User: How can an antibody grip a helical surface where nonpolar side chains lie among charged ones, with flexible loops on either side?

Reply: It has to cover the greasy patches without burying a charge that has no partner. That is the problem at this site on a nuclear transport factor 2 family protein from Trebonia sp. All structures and binding effects discussed here are computed, and none is measured.

User: Here are the sequences.

Target: MTNHPNFDRTQAVLDAVRKGDYAPAFDLYADDIVMENGPGAGPWHRASGKDDMALMLTEFAGFFGDTFHQDGRCVYTDDRMAICLIHETGTAPGGGRFDNLAVYTLRLRPDGHADRVWTVDLDADHCEAFWQKNPGTPSKDFS

Starting antibody Fv: VH: EVQLVESGGGLVQPGGSLRLSCAASGYTIRFFTMHWVRQAPGKGLEWIGGIFSEVGYAIFSPKFKGRFTISADTSKNTAYLQMNSLRAEDTAVYYCARAEFRGYLAYWGQGTLVTVSS VL: DIQMTQSPSSLSASVGDRVTITCRASSSDIRNYVHWYQQKPGKAPKLLIYSDDNLQSGVPSRFSGSRSGTDFTLTISSLQPEDFATYYCQQGLTKLTFGQGTKVEIK

Folding the sequences together gives this model.
Amino acid sequence: MTNHPNFDRTQAVLDAVRKGDYAPAFDLYADDIVMENGPGAGPWHRASGKDDMALMLTEFAGFFGDTFHQDGRCVYTDDRMAICLIHETGTAPGGGRFDNLAVYTLRLRPDGHADRVWTVDLDADHCEAFWQKNPGTPSKDFS
Amino acid sequence: EVQLVESGGGLVQPGGSLRLSCAASGYTIRFFTMHWVRQAPGKGLEWIGGIFSEVGYAIFSPKFKGRFTISADTSKNTAYLQMNSLRAEDTAVYYCARAEFRGYLAYWGQGTLVTVSS
Amino acid sequence: DIQMTQSPSSLSASVGDRVTITCRASSSDIRNYVHWYQQKPGKAPKLLIYSDDNLQSGVPSRFSGSRSGTDFTLTISSLQPEDFATYYCQQGLTKLTFGQGTKVEIK
Repeated sequence: MTNHPNFDRTQAVLDAVRKGDYAPAFDLYADDIVMENGPGAGPWHRASGKDDMALMLTEFAGFFGDTFHQDGRCVYTDDRMAICLIHETGTAPGGGRFDNLAVYTLRLRPDGHADRVWTVDLDADHCEAFWQKNPGTPSKDFS
Repeated sequence: EVQLVESGGGLVQPGGSLRLSCAASGYTIRFFTMHWVRQAPGKGLEWIGGIFSEVGYAIFSPKFKGRFTISADTSKNTAYLQMNSLRAEDTAVYYCARAEFRGYLAYWGQGTLVTVSS
Repeated sequence: DIQMTQSPSSLSASVGDRVTITCRASSSDIRNYVHWYQQKPGKAPKLLIYSDDNLQSGVPSRFSGSRSGTDFTLTISSLQPEDFATYYCQQGLTKLTFGQGTKVEIK
């Protein structure tokens, strides 16, 4: 080996997410976490706190319904960060297909909880075109 | 048709525990938040907490955090309220309700009565 | 934490009267919508108004809602005998808060 201890921990979280189990991810998050998203998340740009994160995920995944899927892998970790590639797919209510590869960067506190998440989408033009044609309607302003 | 049916209420002694169920039909609970709301005899509505069913993340009024837990089983289309260390003031009708867009509650169960008495 | 204070706590009115019930939010930062419920004895609450001023399907048009700053109002334009009930406001997207209720009694 020589993987950092956070590598296996992060990959276990991603493996659970692949199966639709988000509880390990929410256990990883600090109570005061802030998530900031690129265009892949459409109007769900920023969430503050775990309640807000849960609302955001519920609405984003619910837009796609049963077609929503995430499959990720950890690509780097150290004491202070984890970097993941996450493939996100789904079909809009009108039939439009979303297929996005995003980089998730997590900032880790010394206690191991994540207090920031940034996402960057590798094909921002696809993401912007998708959401323009298939507008989402968040319950609040996530900006 | 969307329906919510609470069950599991009854008489329990102080210090006891009880699990309430909220069985949903006519939709899948997966992408919705389910809330628990109680009403003591002659009193108003009091929010207990809720669960984001697919996420598995529960939220609570500060009053109930630590004594009550909320869970969901999407394969059974059912949410649960686990109540521990019950007291006489927990005597109430317990409702489940589905959160709609922007947090309003259009669908309620009929409620289940919990009586905490010696 | 945003608290919702309803006023009045009870009122008596005659059939045909205009009835106004107010909820006031404890914080000027309230950005959330307010919803209104009717509850009759022994029954679950019933949604009347959602998102401040939207009438729920099947609710008579004599019910209306409005907002002014931190004050939210439910109005019954012409009270009917079936409107005897307790009314609640509620806010919140994730953590919910109910007002304490307003009992409307018909003379």

What touches what?

Reply: I number each chain sequentially, with H: for heavy, L: for light and no prefix for the target. In CDR-H1, H:Arg30 forms a salt bridge with Asp66, and H:Phe31 lies against Ala61, Gly62 and Gly65. CDR-H2 covers the helical patch around Phe26, Ala54 and Leu55, while CDR-H3 meets the loop at Ser139. CDR-L3 reaches Leu55, Lys140 and Asp51. Each step is compared with the template, the best design so far.

User: What does H:Phe52Tyr/H:Tyr57Phe do?

Reply: It ranks far worse, with no reliable pose. In the template, H:Phe52 rests on Ala54 and Leu55, while H:Tyr57 contacts Phe26, Lys50 and Ala54 and hydrogen-bonds to Asp51. The mutations add a hydroxyl at a nonpolar patch and remove one beside a carboxylate. Either could be costly.

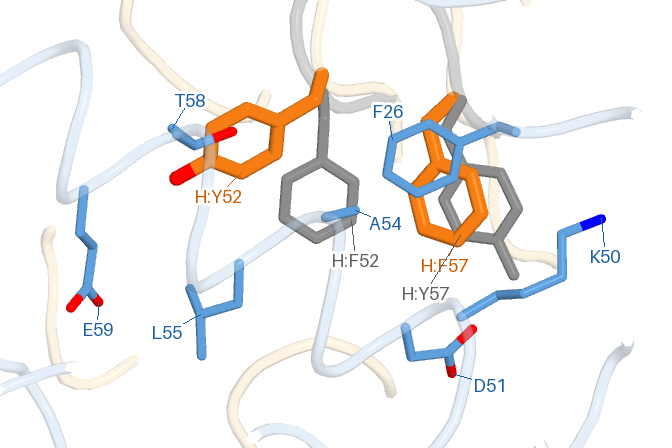
H:Phe52Tyr/H:Tyr57Phe laid onto the template's pose near Phe26, Asp51, Ala54 and Leu55, with old side chains gray, new ones orange and target residues blue. Each close-up shows one of several predicted models, with close polar atoms joined by dashes; the text follows the consensus of the predictions, so the two can differ.

User: And H:Arg30Ser/H:Phe52Tyr?

Reply: Predicted affinity decreases sharply, and the binding geometry is uncertain. Serine cannot replace the salt bridge to Asp66. Tyrosine at H:52 is common to both steps, which makes it suspect, but it is never tested alone.

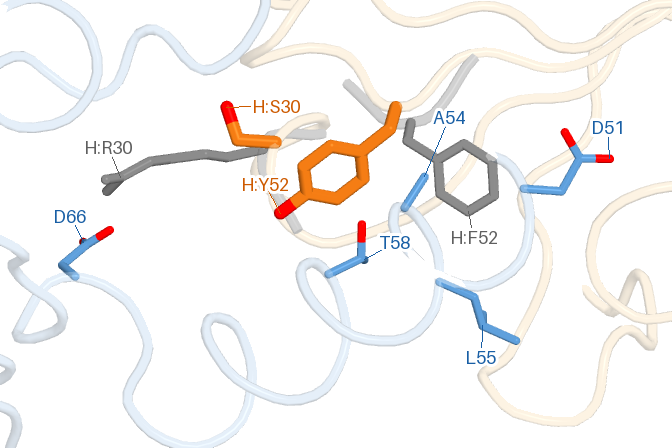
H:Arg30Ser/H:Phe52Tyr laid onto the template's pose, with Ala54, Leu55 and Asp66.

User: What about H:Phe101Ile in CDR-H3?

Reply: It comes out behind in the prediction. Phenylalanine spans Thr137, Pro138 and Ser139, whereas isoleucine keeps only Ser139, which L:Leu93 now also touches. The branched side chain may fit this loop poorly.

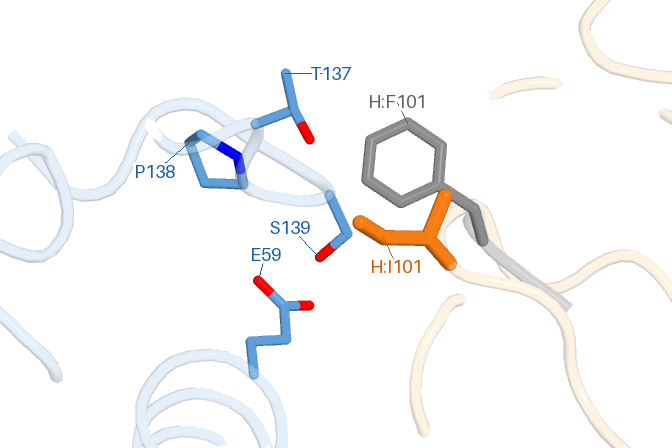
H:Phe101Ile beside Thr137, Pro138 and Ser139.

User: How does H:Phe31Tyr/H:Phe52Ser fare?

Reply: The pair is computed to be highly unfavorable, and no pose can be trusted. Serine removes the ring covering Ala54 and Leu55, while tyrosine brings a hydroxyl toward Ala61, Gly62 and Gly65. Their effects cannot be separated.

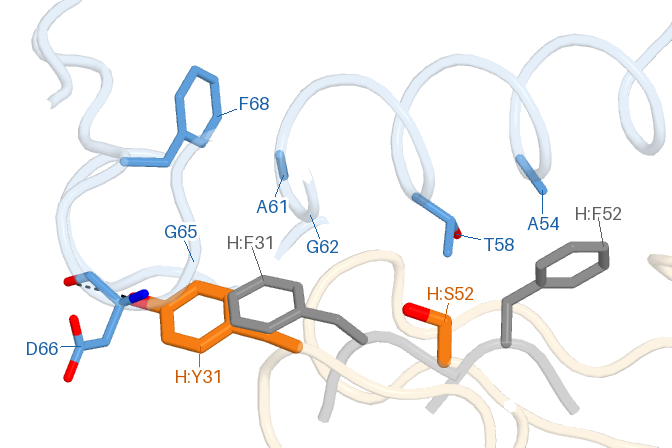
H:Phe31Tyr/H:Phe52Ser with Ala54, Ala61, Gly62 and Gly65.

User: Suppose the mutations are H:Phe31Lys/H:Phe101Pro.

Reply: That variant ranks far worse and lacks a dependable pose. Two rings go at once, one from the Ala61 patch and one from the Ser139 loop. A flexible, charged lysine seems a poor cover for alanine and glycine, though this step cannot assign the blame.

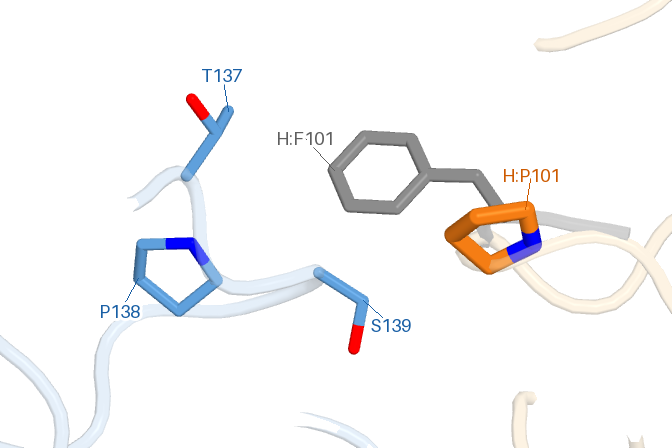
H:Phe101Pro laid onto the template's pose by Thr137, Pro138 and Ser139.

User: What happens with H:Phe31Ile/L:Thr94Gly?

Reply: Predicted affinity decreases greatly, leaving the placement unresolved. Isoleucine is nonpolar but has no flat face to lay over the glycines. In CDR-L3, glycine removes the side chain touching Leu55 and may loosen the loop.

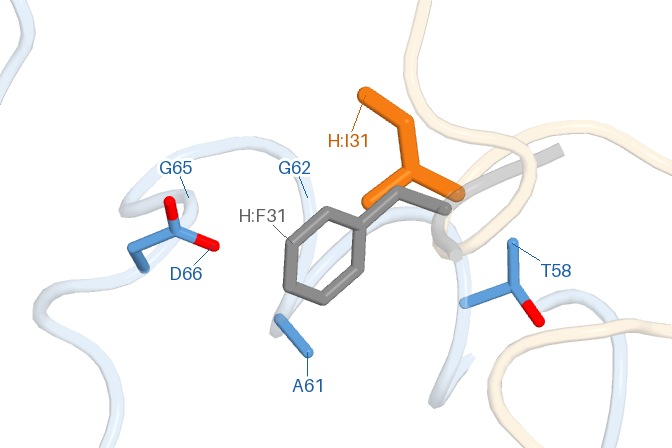
H:Phe31Ile laid onto the template's pose near Ala61, Gly62 and Gly65.

User: And L:Arg31Asp/L:Lys95Arg?

Reply: This pair comes out ahead in the prediction and becomes the template. In CDR-L1, L:Arg31 has no stable contact, whereas aspartate lies against Lys140, plausibly a better charge match. Arginine at L:95 keeps the salt bridge to Asp51, and L:Leu93 leaves Leu55. Neither mutation can be credited separately.

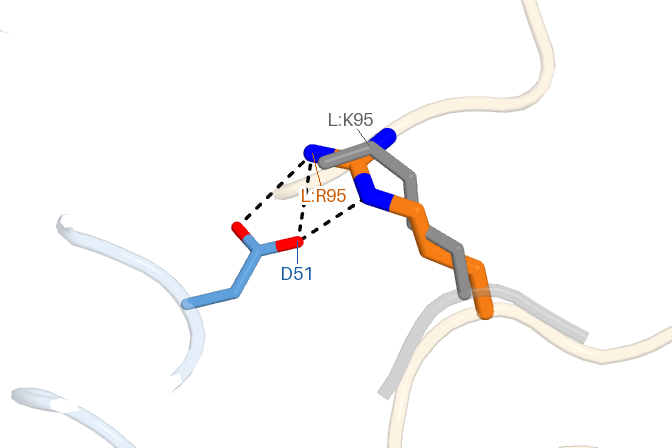
L:Lys95Arg beside Asp51.

User: What does H:Phe101Pro do by itself?

Reply: Predicted affinity increases, so proline joins the template. It gives up the ring's contacts with Thr137 and Pro138 and only grazes Ser139, so the contacts do not explain the gain. Proline may steady CDR-H3 in a way isoleucine cannot. The result also casts suspicion on the lysine in H:Phe31Lys/H:Phe101Pro, although the template has since changed.

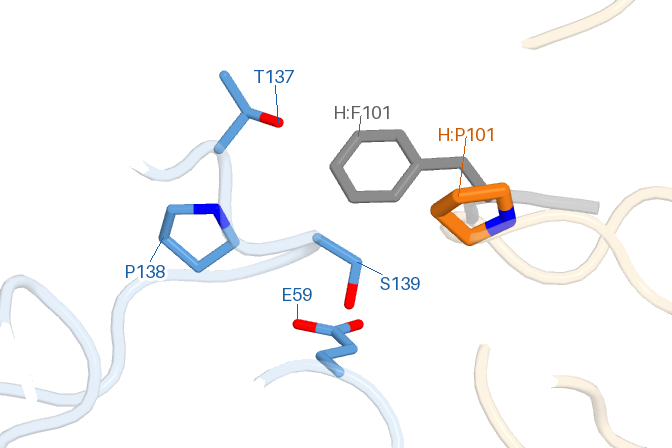
H:Phe101Pro with Thr137, Pro138 and Ser139.

User: How about H:Phe31Asn/H:Arg102Tyr?

Reply: It ranks worse. Asparagine holds on to Gly62 but loses Ala61 and Gly65. In CDR-H3, tyrosine touches Ser139 just as arginine does, so the visible loss is at H:31.

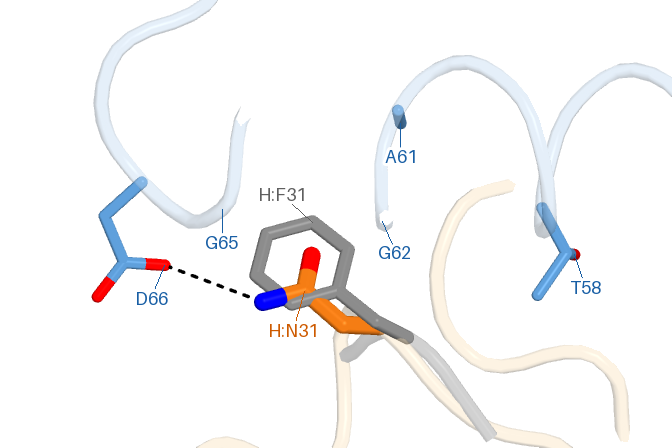
H:Phe31Asn near Ala61, Gly62 and Gly65.

User: And H:Phe31Asn alone?

Reply: This too is computed to be unfavorable. The small polar amide only brushes Thr58, Gly62 and Gly65, and the neighboring salt bridge from H:Arg30 to Asp66 disappears. The ring may help position CDR-H1 as well as cover the surface.

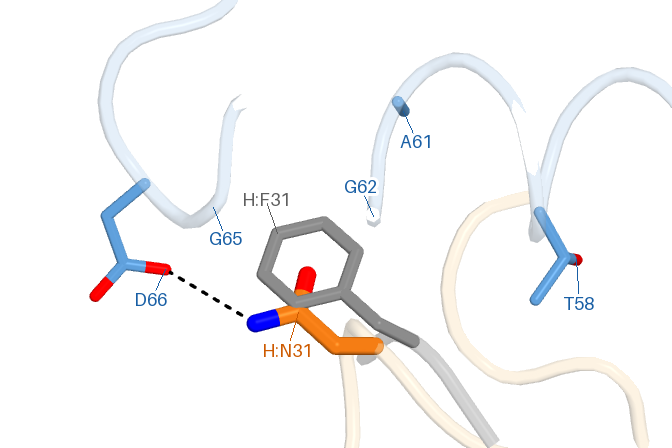
H:Phe31Asn with Thr58, Gly62, Gly65 and Asp66.

User: What does H:Phe31Pro give?

Reply: Predicted affinity decreases. Proline makes only a glancing contact with Thr58, and the Asp66 salt bridge is again lost. H:Glu54 shifts from Tyr22 to Thr58 and Ala61, and H:Val55 picks up Tyr22, apparently without making up for the ring.

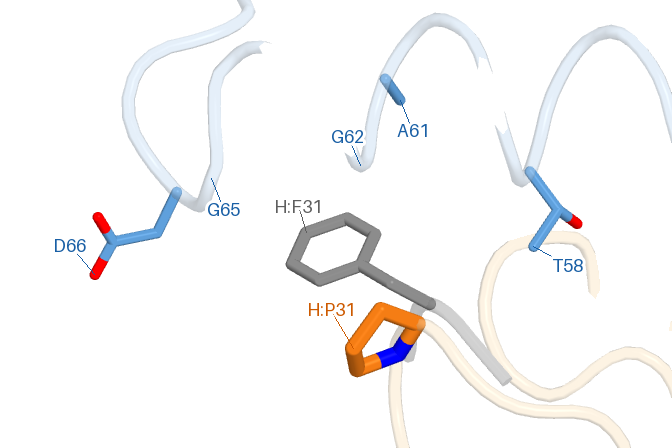
H:Phe31Pro near Thr58, Ala61 and Asp66.

User: What about L:Arg95Ser?

Reply: It comes out far behind in the prediction. Arginine both presses against Asp51 and pairs with its charge, while short, neutral serine hardly reaches it. H:Phe52 gains Thr58 and H:Ile59 gains Asp51, but neither supplies a charge. Since only one residue changes, this is good evidence that the salt bridge matters in the model.

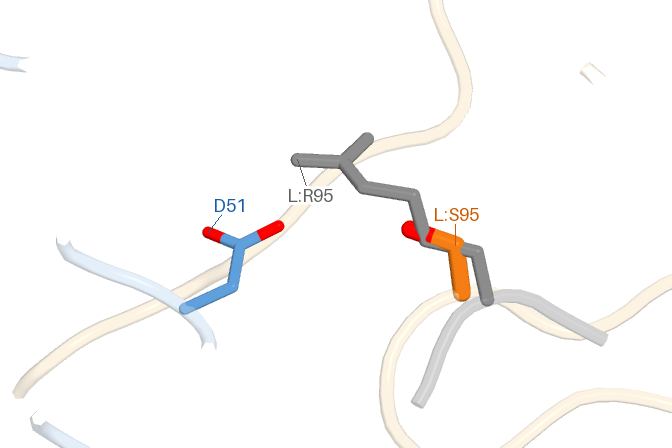
L:Arg95Ser beside Asp51.

User: How does H:Phe31Ser compare?

Reply: Serine ranks far worse than the template's phenylalanine. It leaves Ala61, Gly62 and Gly65 and scarcely meets Thr58, and H:Arg30 lets go of Asp66, although H:Val55 gains Tyr22 and Ala54. As with asparagine and proline, a small side chain seems unable to hold this edge of the interface.

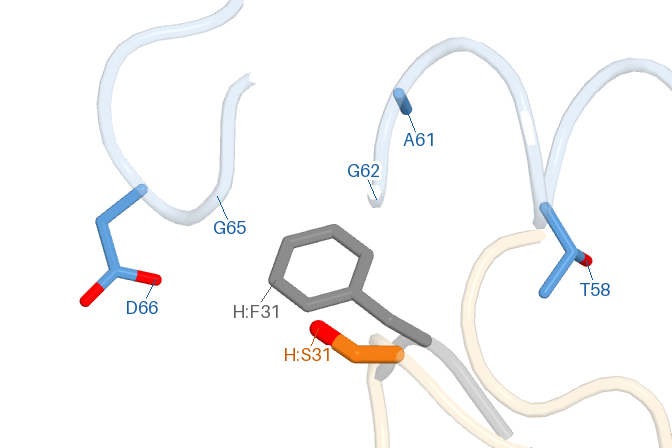
H:Phe31Ser with Thr58, Ala61, Gly62 and Asp66.

User: And H:Ile59Leu/L:Thr94Ile?

Reply: Predicted affinity is essentially unchanged, so the template stays. In CDR-H2, leucine loses isoleucine's faint contact with Asp51. Isoleucine at L:94 keeps Leu55 and adds Asp51, while H:Phe52 gains Thr58 and L:Leu93 gains Leu55 and Ser139. Placing hydrocarbon beside a carboxylate may offset the extra packing.

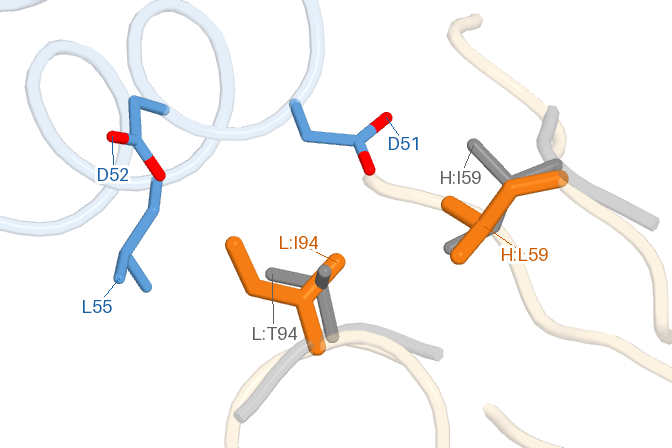
H:Ile59Leu/L:Thr94Ile near Asp51, Asp52 and Leu55.

User: What is the effect of H:Tyr57Ser/L:Thr94Asn?

Reply: It is computed to be strongly unfavorable, with no convincing pose. Serine keeps a hydroxyl but lacks the ring that spans Phe26, Lys50 and Ala54, and is probably too short to bond to Asp51. Asparagine also puts a polar amide where threonine meets Leu55, so both may contribute.

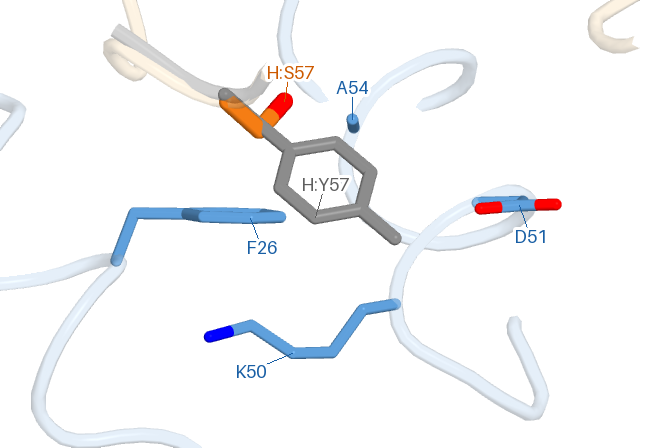
H:Tyr57Ser laid onto the template's pose with Phe26, Lys50, Asp51 and Ala54.

User: What about H:Phe31Trp/L:Leu93Met?

Reply: It ranks about level, and neither mutation is kept. Tryptophan retains phenylalanine's contacts, adds Tyr22, Thr58 and Phe68, and hydrogen-bonds to the Gly65 backbone. Methionine keeps Lys140 and adds Ser139. A larger ring appears to fit, but the contacts do not explain why the pair gains nothing.

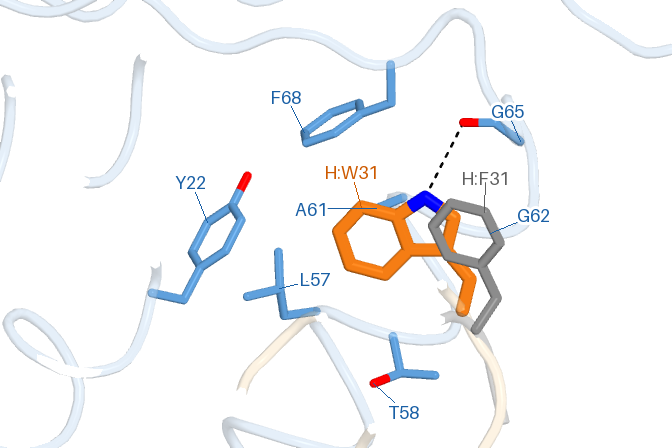
H:Phe31Trp among Tyr22, Thr58, Ala61, Gly65 and Phe68.

User: Which design is best overall?

Reply: The one carrying H:Phe101Pro/L:Arg31Asp/L:Lys95Arg. It ranks far better than the start, and its interface is predicted with confidence.

Final sequence: VH: EVQLVESGGGLVQPGGSLRLSCAASGYTIRFFTMHWVRQAPGKGLEWIGGIFSEVGYAIFSPKFKGRFTISADTSKNTAYLQMNSLRAEDTAVYYCARAEPRGYLAYWGQGTLVTVSS VL: DIQMTQSPSSLSASVGDRVTITCRASSSDIDNYVHWYQQKPGKAPKLLIYSDDNLQSGVPSRFSGSRSGTDFTLTISSLQPEDFATYYCQQGLTRLTFGQGTKVEIK

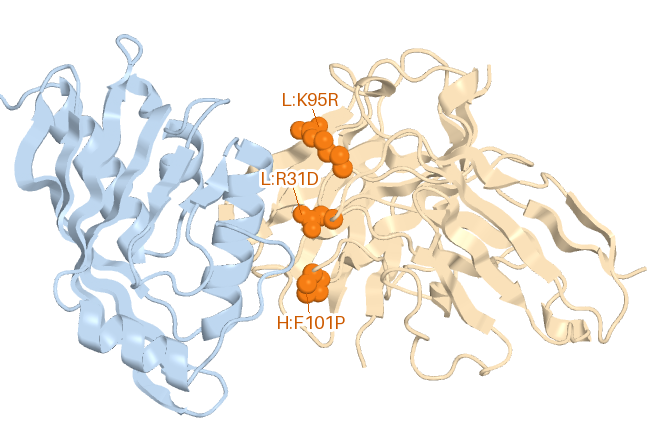
The whole final complex, with the target pale blue, the binder pale orange and the side chains that differ from the start as orange spheres.

User: So what does this target want from a binder?

Reply: The predictions favor a large aromatic side chain at H:31 over Ala61, Gly62 and Gly65, which appears to support the salt bridge from H:Arg30 to Asp66. They also favor a long, positively charged side chain at L:95 facing Asp51. These have the clearest support from single mutations, along with proline at H:101, which outranks phenylalanine despite touching less.

On evidence from paired mutations only, they favor keeping H:Phe52 on Ala54 and Leu55, and H:Tyr57 with its ring on Phe26 and its hydrogen bond to Asp51. The same caveat applies to threonine or isoleucine at L:94 against Leu55, and to aspartate at L:31 near Lys140.

Avoid small side chains at H:31, isoleucine at H:101 and the loss of Asp51's charged partner, and do not assume that more contacts mean higher predicted affinity.